# Nanobody substitutions against a Sutterella KTSC domain-containing protein

The target was a KTSC domain-containing protein from Sutterella.

Target sequence: MKRIPIHRGGITSAGYDRTRRWLDVEFDTKRVLRAENVGSEIADRFLHSSAPHEYWKEEIEDVYTVREISAKESDEEKPAAKKSIDDLKRLFGDL

Starting nanobody, numbered sequentially: QVQLQESGGGLVQPGGSLRLSCAASGTIVSRRNMGWYRQAPGKERELVASIGRSGGLNYAESVEGRFTISRDNVKNTLYLQMNSLKPEDTAMYYCRDHKKNSWGQGTQVTVSS

Every structure and binding outcome here was computed, not measured.

## 1. Positions 50, 57, 58 and 96

The first design put proline in place of the nanobody's Ser50, Leu57 and Arg96, all marginal contacts, and aspartate in place of Asn58. That CDR2 asparagine had hydrogen-bonded to the target backbone at Asn37 and Gly39 and rested against Ile42 and Tyr64.

The model returned greatly impaired binding, with no reliable pose. Prolines may have distorted the backbone, but no single substitution could be blamed.

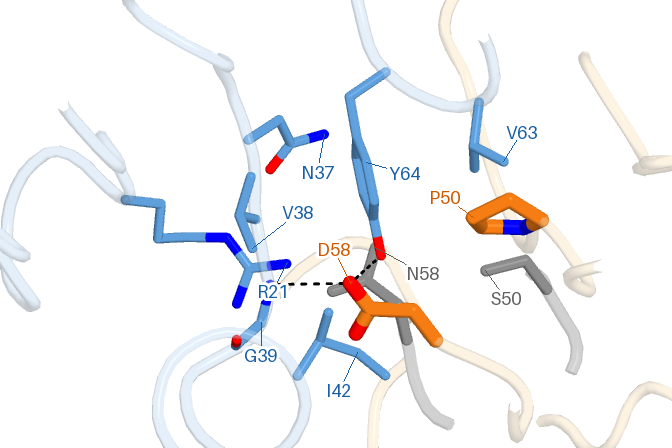
Asp58 and Pro50 near target Asn37, Gly39 and Tyr64, with old side chains gray, new ones orange and target residues blue. Here and below, any dashes link polar atoms that lie close in one sampled model; the text follows the consensus of the predictions, so the two can differ.

## 2. Positions 54, 56 and 59

Aspartate went in place of Ser54 and Gly56, and leucine in place of Tyr59. Ser54 had hydrogen-bonded to target Arg45, Gly56 had grazed target Glu41, Ile42 and Arg45, and Tyr59's backbone had bonded to target Arg21.

The predicted outcome was a large loss. No convincing complex emerged, perhaps because the added carboxylates faced an already acidic surface.

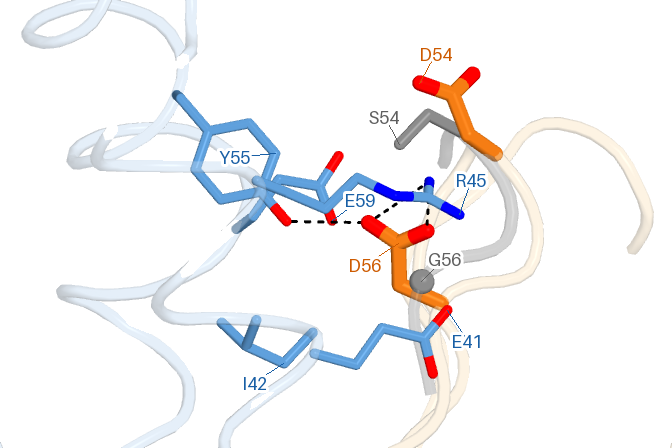
Asp54 and Asp56 near target Glu41, Arg45 and Glu59.

## 3. Position 50

This design had aspartate in place of Ser50, which had brushed target Val63 and Tyr64.

For modelled binding, it was strongly detrimental. Asp50 packed against target Val63, and binder Asn33 gained a hydrogen bond to the backbone of target Glu58. These contacts did not explain the loss.

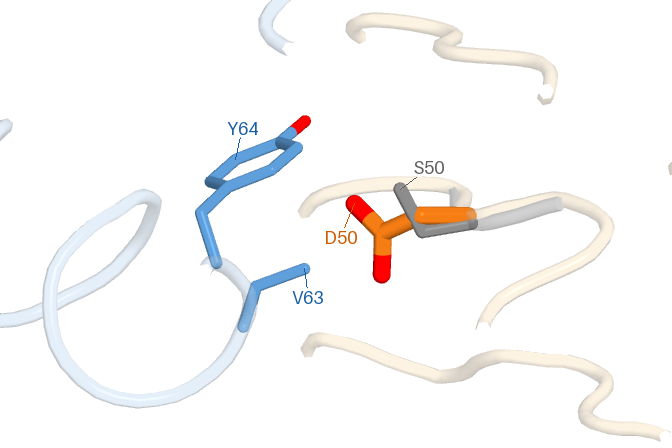
Aspartate in place of Ser50, beside target Val63 and Tyr64.

## 4. Position 98

In CDR3, phenylalanine went in place of His98, which had leaned on target Val63.

The substitution merited attention because it improved predicted binding, and this design became the parent. Phe98 covered target Asp62 as well as Val63, and its less polar ring probably suited the valine. Binder Asn33 traded its hydrogen bond to target Glu59 for one to the Glu58 backbone, while binder Ser54 picked up Glu59. Binder Leu47 lost its packing and Lys99 a hydrogen bond.

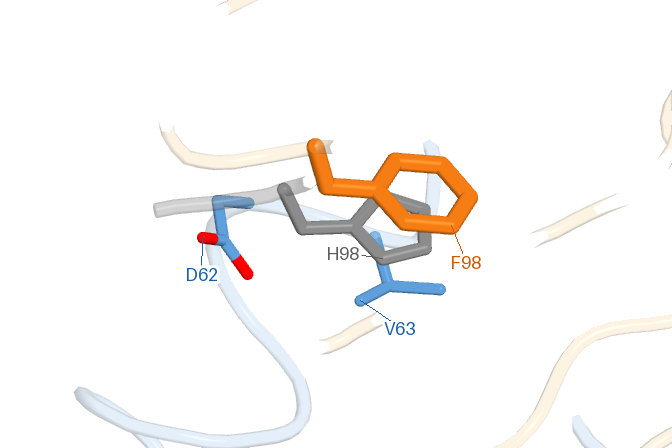
Phenylalanine in place of His98, beside target Asp62 and Val63.

## 5. Positions 54, 57, 58 and 98

Next came histidine in place of Ser54, methionine in place of Leu57, glutamine in place of Asn58 and alanine in place of Phe98. Leu57's backbone had bonded to target Glu41 in this parent; the others made the contacts just described.

The computation gave much weaker binding and no dependable pose. Lengthening the Asn58 amide and removing the ring were both plausible causes.

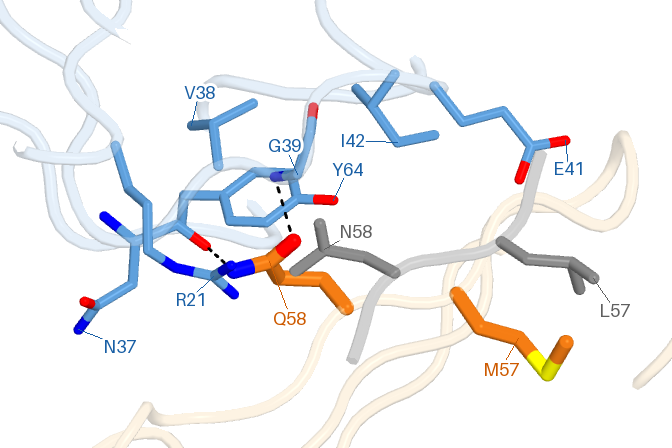
Gln58 and Met57 near target Asn37, Glu41 and Ile42.

## 6. Positions 52, 53 and 54

This design carried arginine in place of Gly52, lysine in place of Arg53 and tryptophan in place of Ser54. All three had touched target Glu59, the glycine only faintly, and Arg53 had salt-bridged target Glu58.

The result for predicted engagement was a steep decline. Arg52 paired with target Glu59 and Trp54 lay on target Glu41, Ile42 and Arg45, but Lys53 found no lasting partner and the nanobody shifted. The added bulk probably forced a poorer fit.

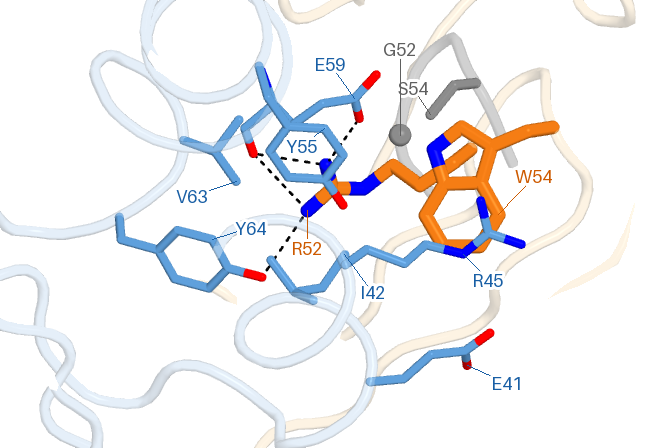
Trp54 and Arg52 near target Ile42, Arg45 and Glu59.

## 7. Position 58

The only substitution was methionine in place of Asn58, the hydrogen-bonding partner of target Asn37 and Gly39.

As far as computed binding went, it was severely detrimental, leaving no trustworthy pose. Methionine can pack but cannot reproduce an amide's hydrogen bonds, which suggested that those bonds anchored CDR2.

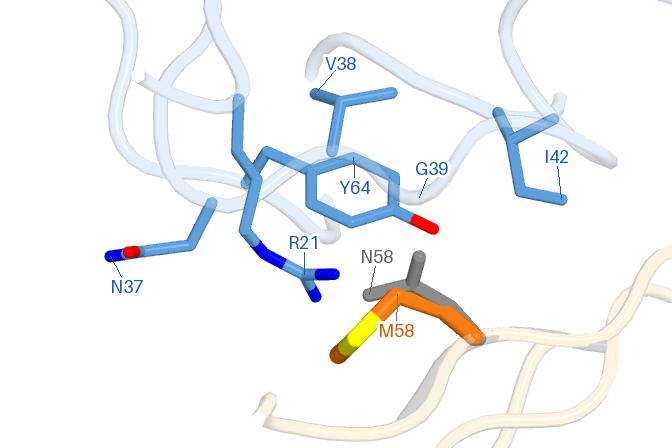
Methionine in place of Asn58, laid onto the parent's pose near target Asn37, Gly39 and Ile42.

## 8. Positions 50, 56, 59 and 98

Tyrosine went in place of Ser50 and asparagine in place of Gly56, both light contacts. With them came tryptophan in place of Tyr59, by target Arg21, and leucine in place of Phe98, on target Asp62 and Val63.

The combination was notable for sharply impairing predicted binding. The nanobody could not be placed with confidence, possibly because larger residues crowded CDR2.

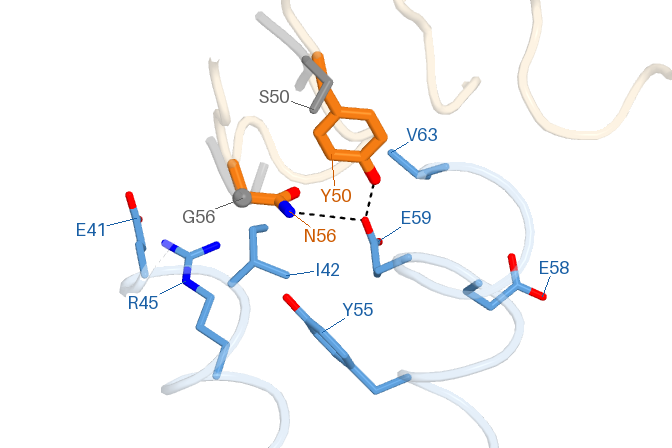
Asn56 and Tyr50 near target Ile42, Glu59 and Val63.

## 9. Positions 54, 59 and 98

Valine stood in place of Ser54, methionine in place of Tyr59 and tyrosine in place of Phe98. Their target partners had been Glu59, Arg21 and the Asp62–Val63 pair, respectively.

The model indicated essentially unaltered binding, so the parent stayed. In a shifted pose, Val54 packed against target Glu59, Met59's backbone bonded to target Asn37, and Tyr98 rested on target Asp62. New contacts apparently offset those lost.

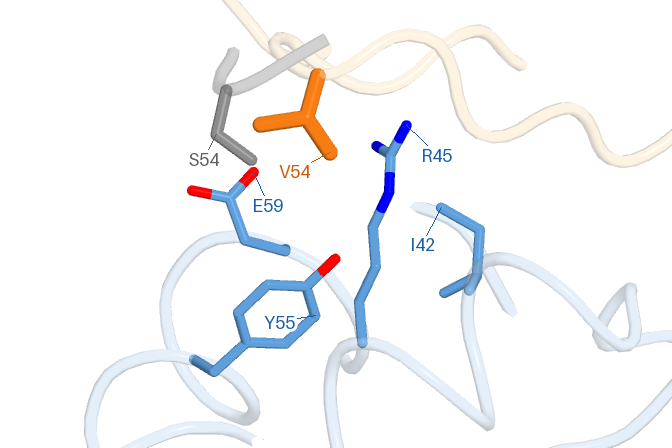
Valine in place of Ser54, near target Arg45 and Glu59.

## 10. Positions 53, 57 and 100

Lysine went in place of Arg53 and Leu57, and alanine in place of Lys100. Arg53 had engaged target Glu58 and Glu59, Leu57 had bonded to target Glu41, and Lys100 had lacked a regular partner.

The expected effect on binding was an improvement, making this the parent. Lys53 kept the salt bridge and packing but not the backbone hydrogen bond, Lys57 only skimmed target Glu41 and Ile42, and Ala100 stayed free. The contacts offered no explanation, though positive charge near Glu41 may have helped.

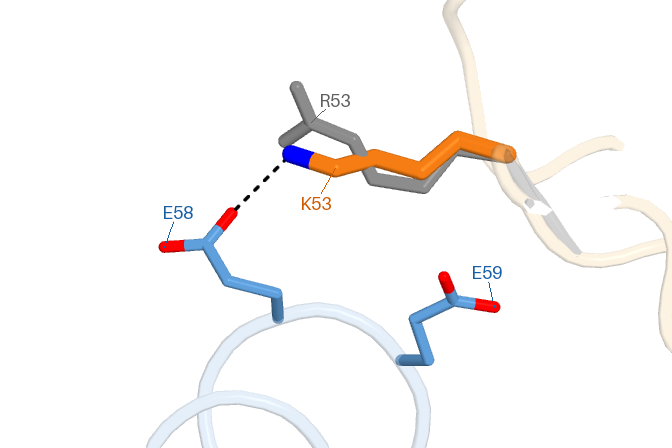
Lysine in place of Arg53, beside target Glu58 and Glu59.

## 11. Positions 31, 32 and 98

This design had lysine in place of Arg31, histidine in place of Arg32 and tyrosine in place of Phe98. Only Phe98 had consistently touched the target.

For predicted binding, the set was about neutral, and it was not kept. Both CDR1 residues remained unengaged, while Tyr98 covered target Asp62 and Val63, suggesting that either ring served.

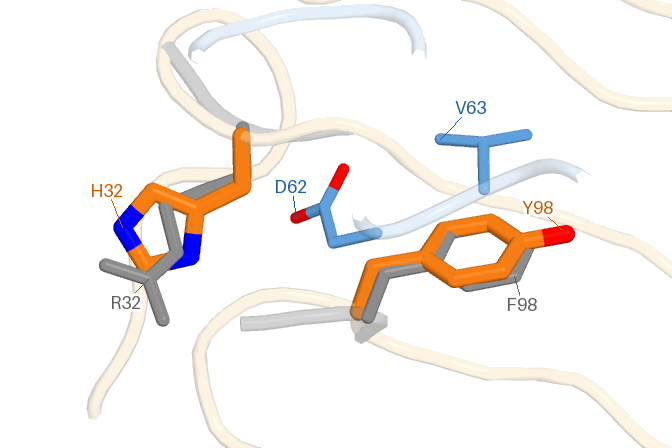
Tyr98 and His32, shown with target Asp62 and Val63.

## 12. Positions 55, 56 and 59

Threonine went in place of Gly55, alanine in place of Gly56 and tryptophan in place of Tyr59. Both glycines had grazed target Glu41 and Arg45, and Tyr59 had bonded to target Arg21.

This design deserved a look because modelled binding fell drastically. No credible pose remained; the turn may need glycine's small size or backbone freedom.

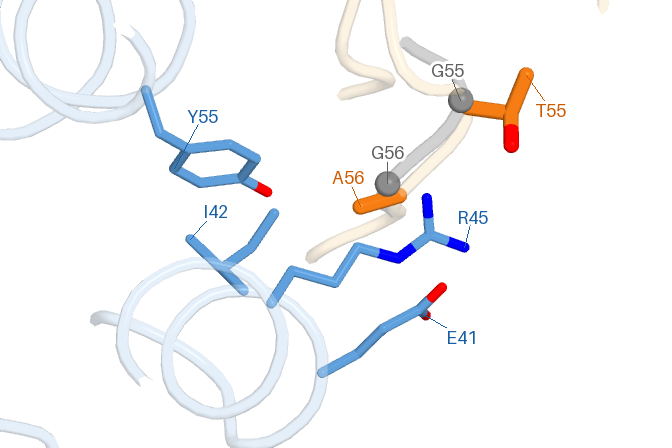
Ala56 and Thr55 near target Glu41, Ile42 and Arg45.

## 13. Position 55

Proline alone went in place of Gly55, at the edge of target Glu41 and Arg45.

The prediction was heavily impaired binding. Pro55 made similarly faint contact, but binder Ser54 lost a hydrogen bond to target Glu59, while it and Lys53 gained backbone bonds. The rigid ring probably reshaped the turn unfavorably.

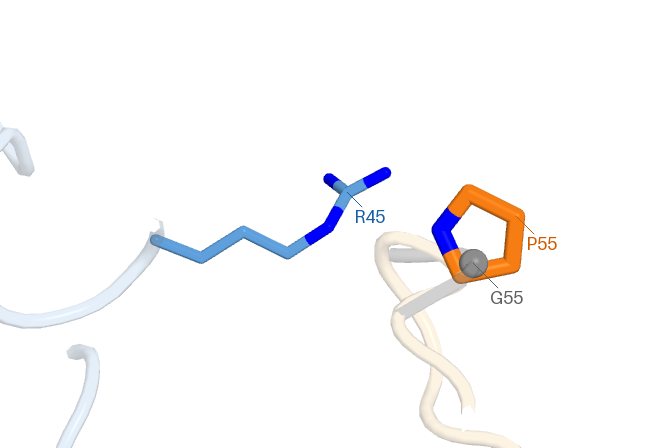
Proline in place of Gly55, beside target Arg45.

## 14. Position 50

Aspartate was again put in place of Ser50, which still lightly touched target Val63 and Tyr64.

The computed outcome was little change, and the parent was retained. Asp50 packed against both residues and hydrogen-bonded to target Tyr64, which binder Leu47 also regained. Those contacts may have offset a cost of burying charge that went unpaid in design 3.

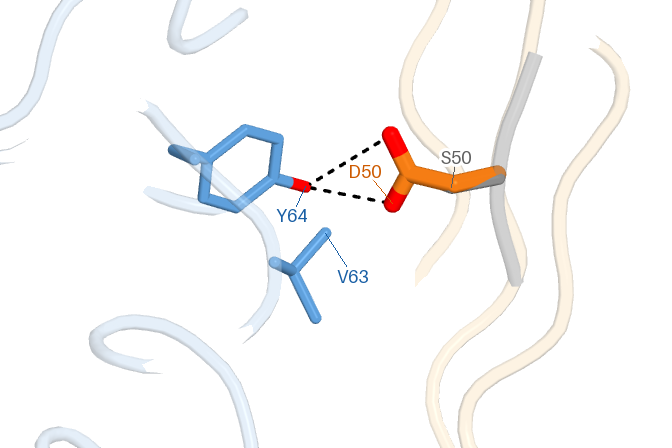
Aspartate in place of Ser50, near target Val63 and Tyr64.

## 15. Positions 33, 52 and 55

Aspartate went in place of Asn33, lysine in place of Gly52 and asparagine in place of Gly55. Asn33 had held the backbone of target Glu58 and packed against Val63; the glycines had made only glancing contact.

In terms of predicted binding, these were highly detrimental, with no well-defined complex. Charge repulsion at Asp33 or loss of either glycine could have contributed.

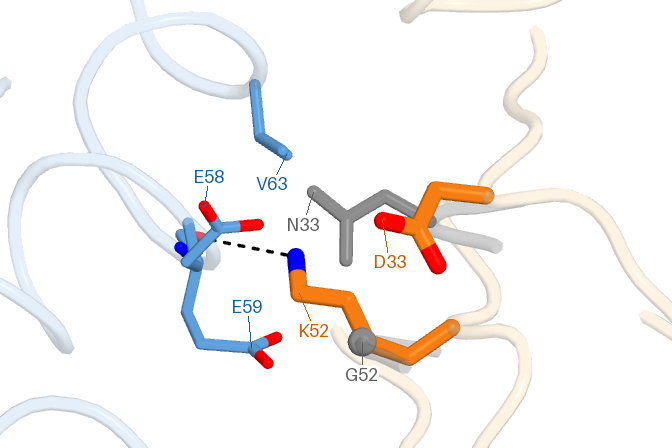
Asp33 and Lys52 near target Glu58, Glu59 and Val63.

## 16. Positions 33, 52, 59 and 98

This design put glycine in place of Asn33, arginine in place of Gly52, phenylalanine in place of Tyr59 and valine in place of Phe98. Their target neighbors had included Glu58, Glu59, Arg21 and Val63, respectively.

It was of interest for a large drop in expected binding. The pose was uncertain, although every design that enlarged Gly52 had fared badly, always alongside other substitutions.

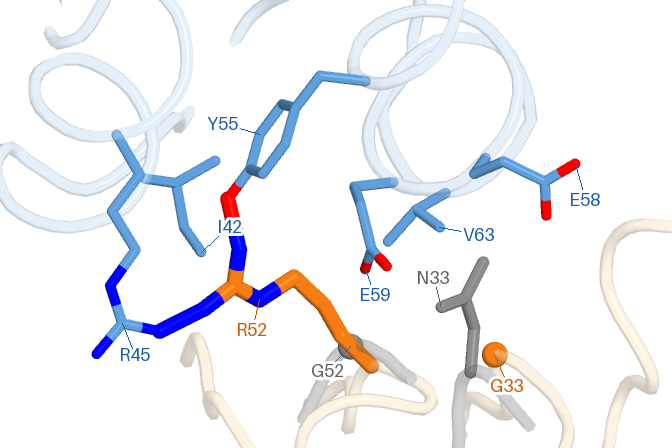
Arg52 and Gly33 near target Glu58, Glu59 and Val63.

## 17. Positions 28, 29, 32 and 98

CDR1 received proline in place of Ile28, phenylalanine in place of Val29 and histidine in place of Arg32, none previously a persistent contact. Tyrosine went in place of Phe98, on target Asp62 and Val63.

The model reported improved binding, and the design was kept. Tyr98 preserved the packing, and the other three stayed unengaged. Since His32 and Tyr98 also appeared in the neutral design 11, Pro28 or Phe29 may have helped indirectly by shaping CDR1.

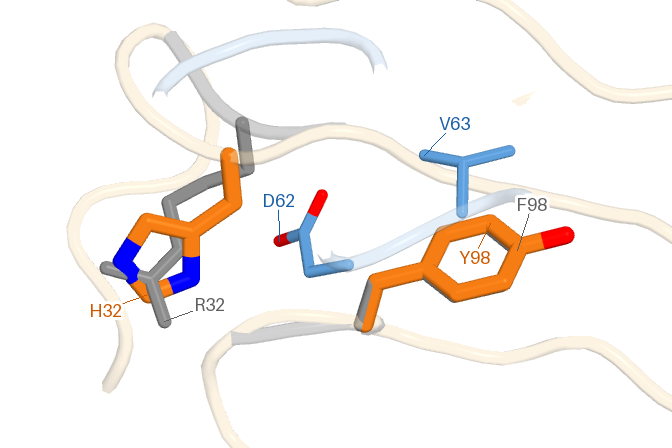
Tyr98 and His32, drawn with target Asp62 and Val63.

## The best design and what the target favors

Design 17 was the best overall, with a confidently modelled interface and far better predicted binding than the start.

Final sequence: QVQLQESGGGLVQPGGSLRLSCAASGTPFSRHNMGWYRQAPGKERELVASIGKSGGKNYAESVEGRFTISRDNVKNTLYLQMNSLKPEDTAMYYCRDYKANSWGQGTQVTVSS

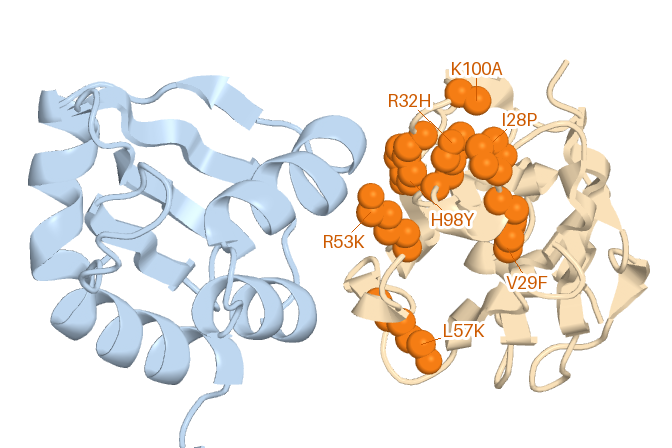
The final complex, with the target pale blue, the nanobody pale orange and side chains differing from the start as orange spheres.

The predictions favored an interface centered on CDR2: asparagine at binder position 58 for the target backbone at Asn37 and Gly39, a positive side chain at 53 for target Glu58, and a small residue such as serine at 54 for target Glu59. Phenylalanine or tyrosine at 98 suited target Asp62 and Val63, which binder Asn33 also engaged. Target Arg21 was held by the binder's Tyr59 backbone and framework Glu61 and Glu64.

The predictions most directly disfavored methionine at 58 and proline at 55, while aspartate at 50 was neutral at best. Combined substitutions also argued, less cleanly, against enlarging Gly52 or Gly56, replacing Asn33, or adding acidic residues opposite this acidic surface.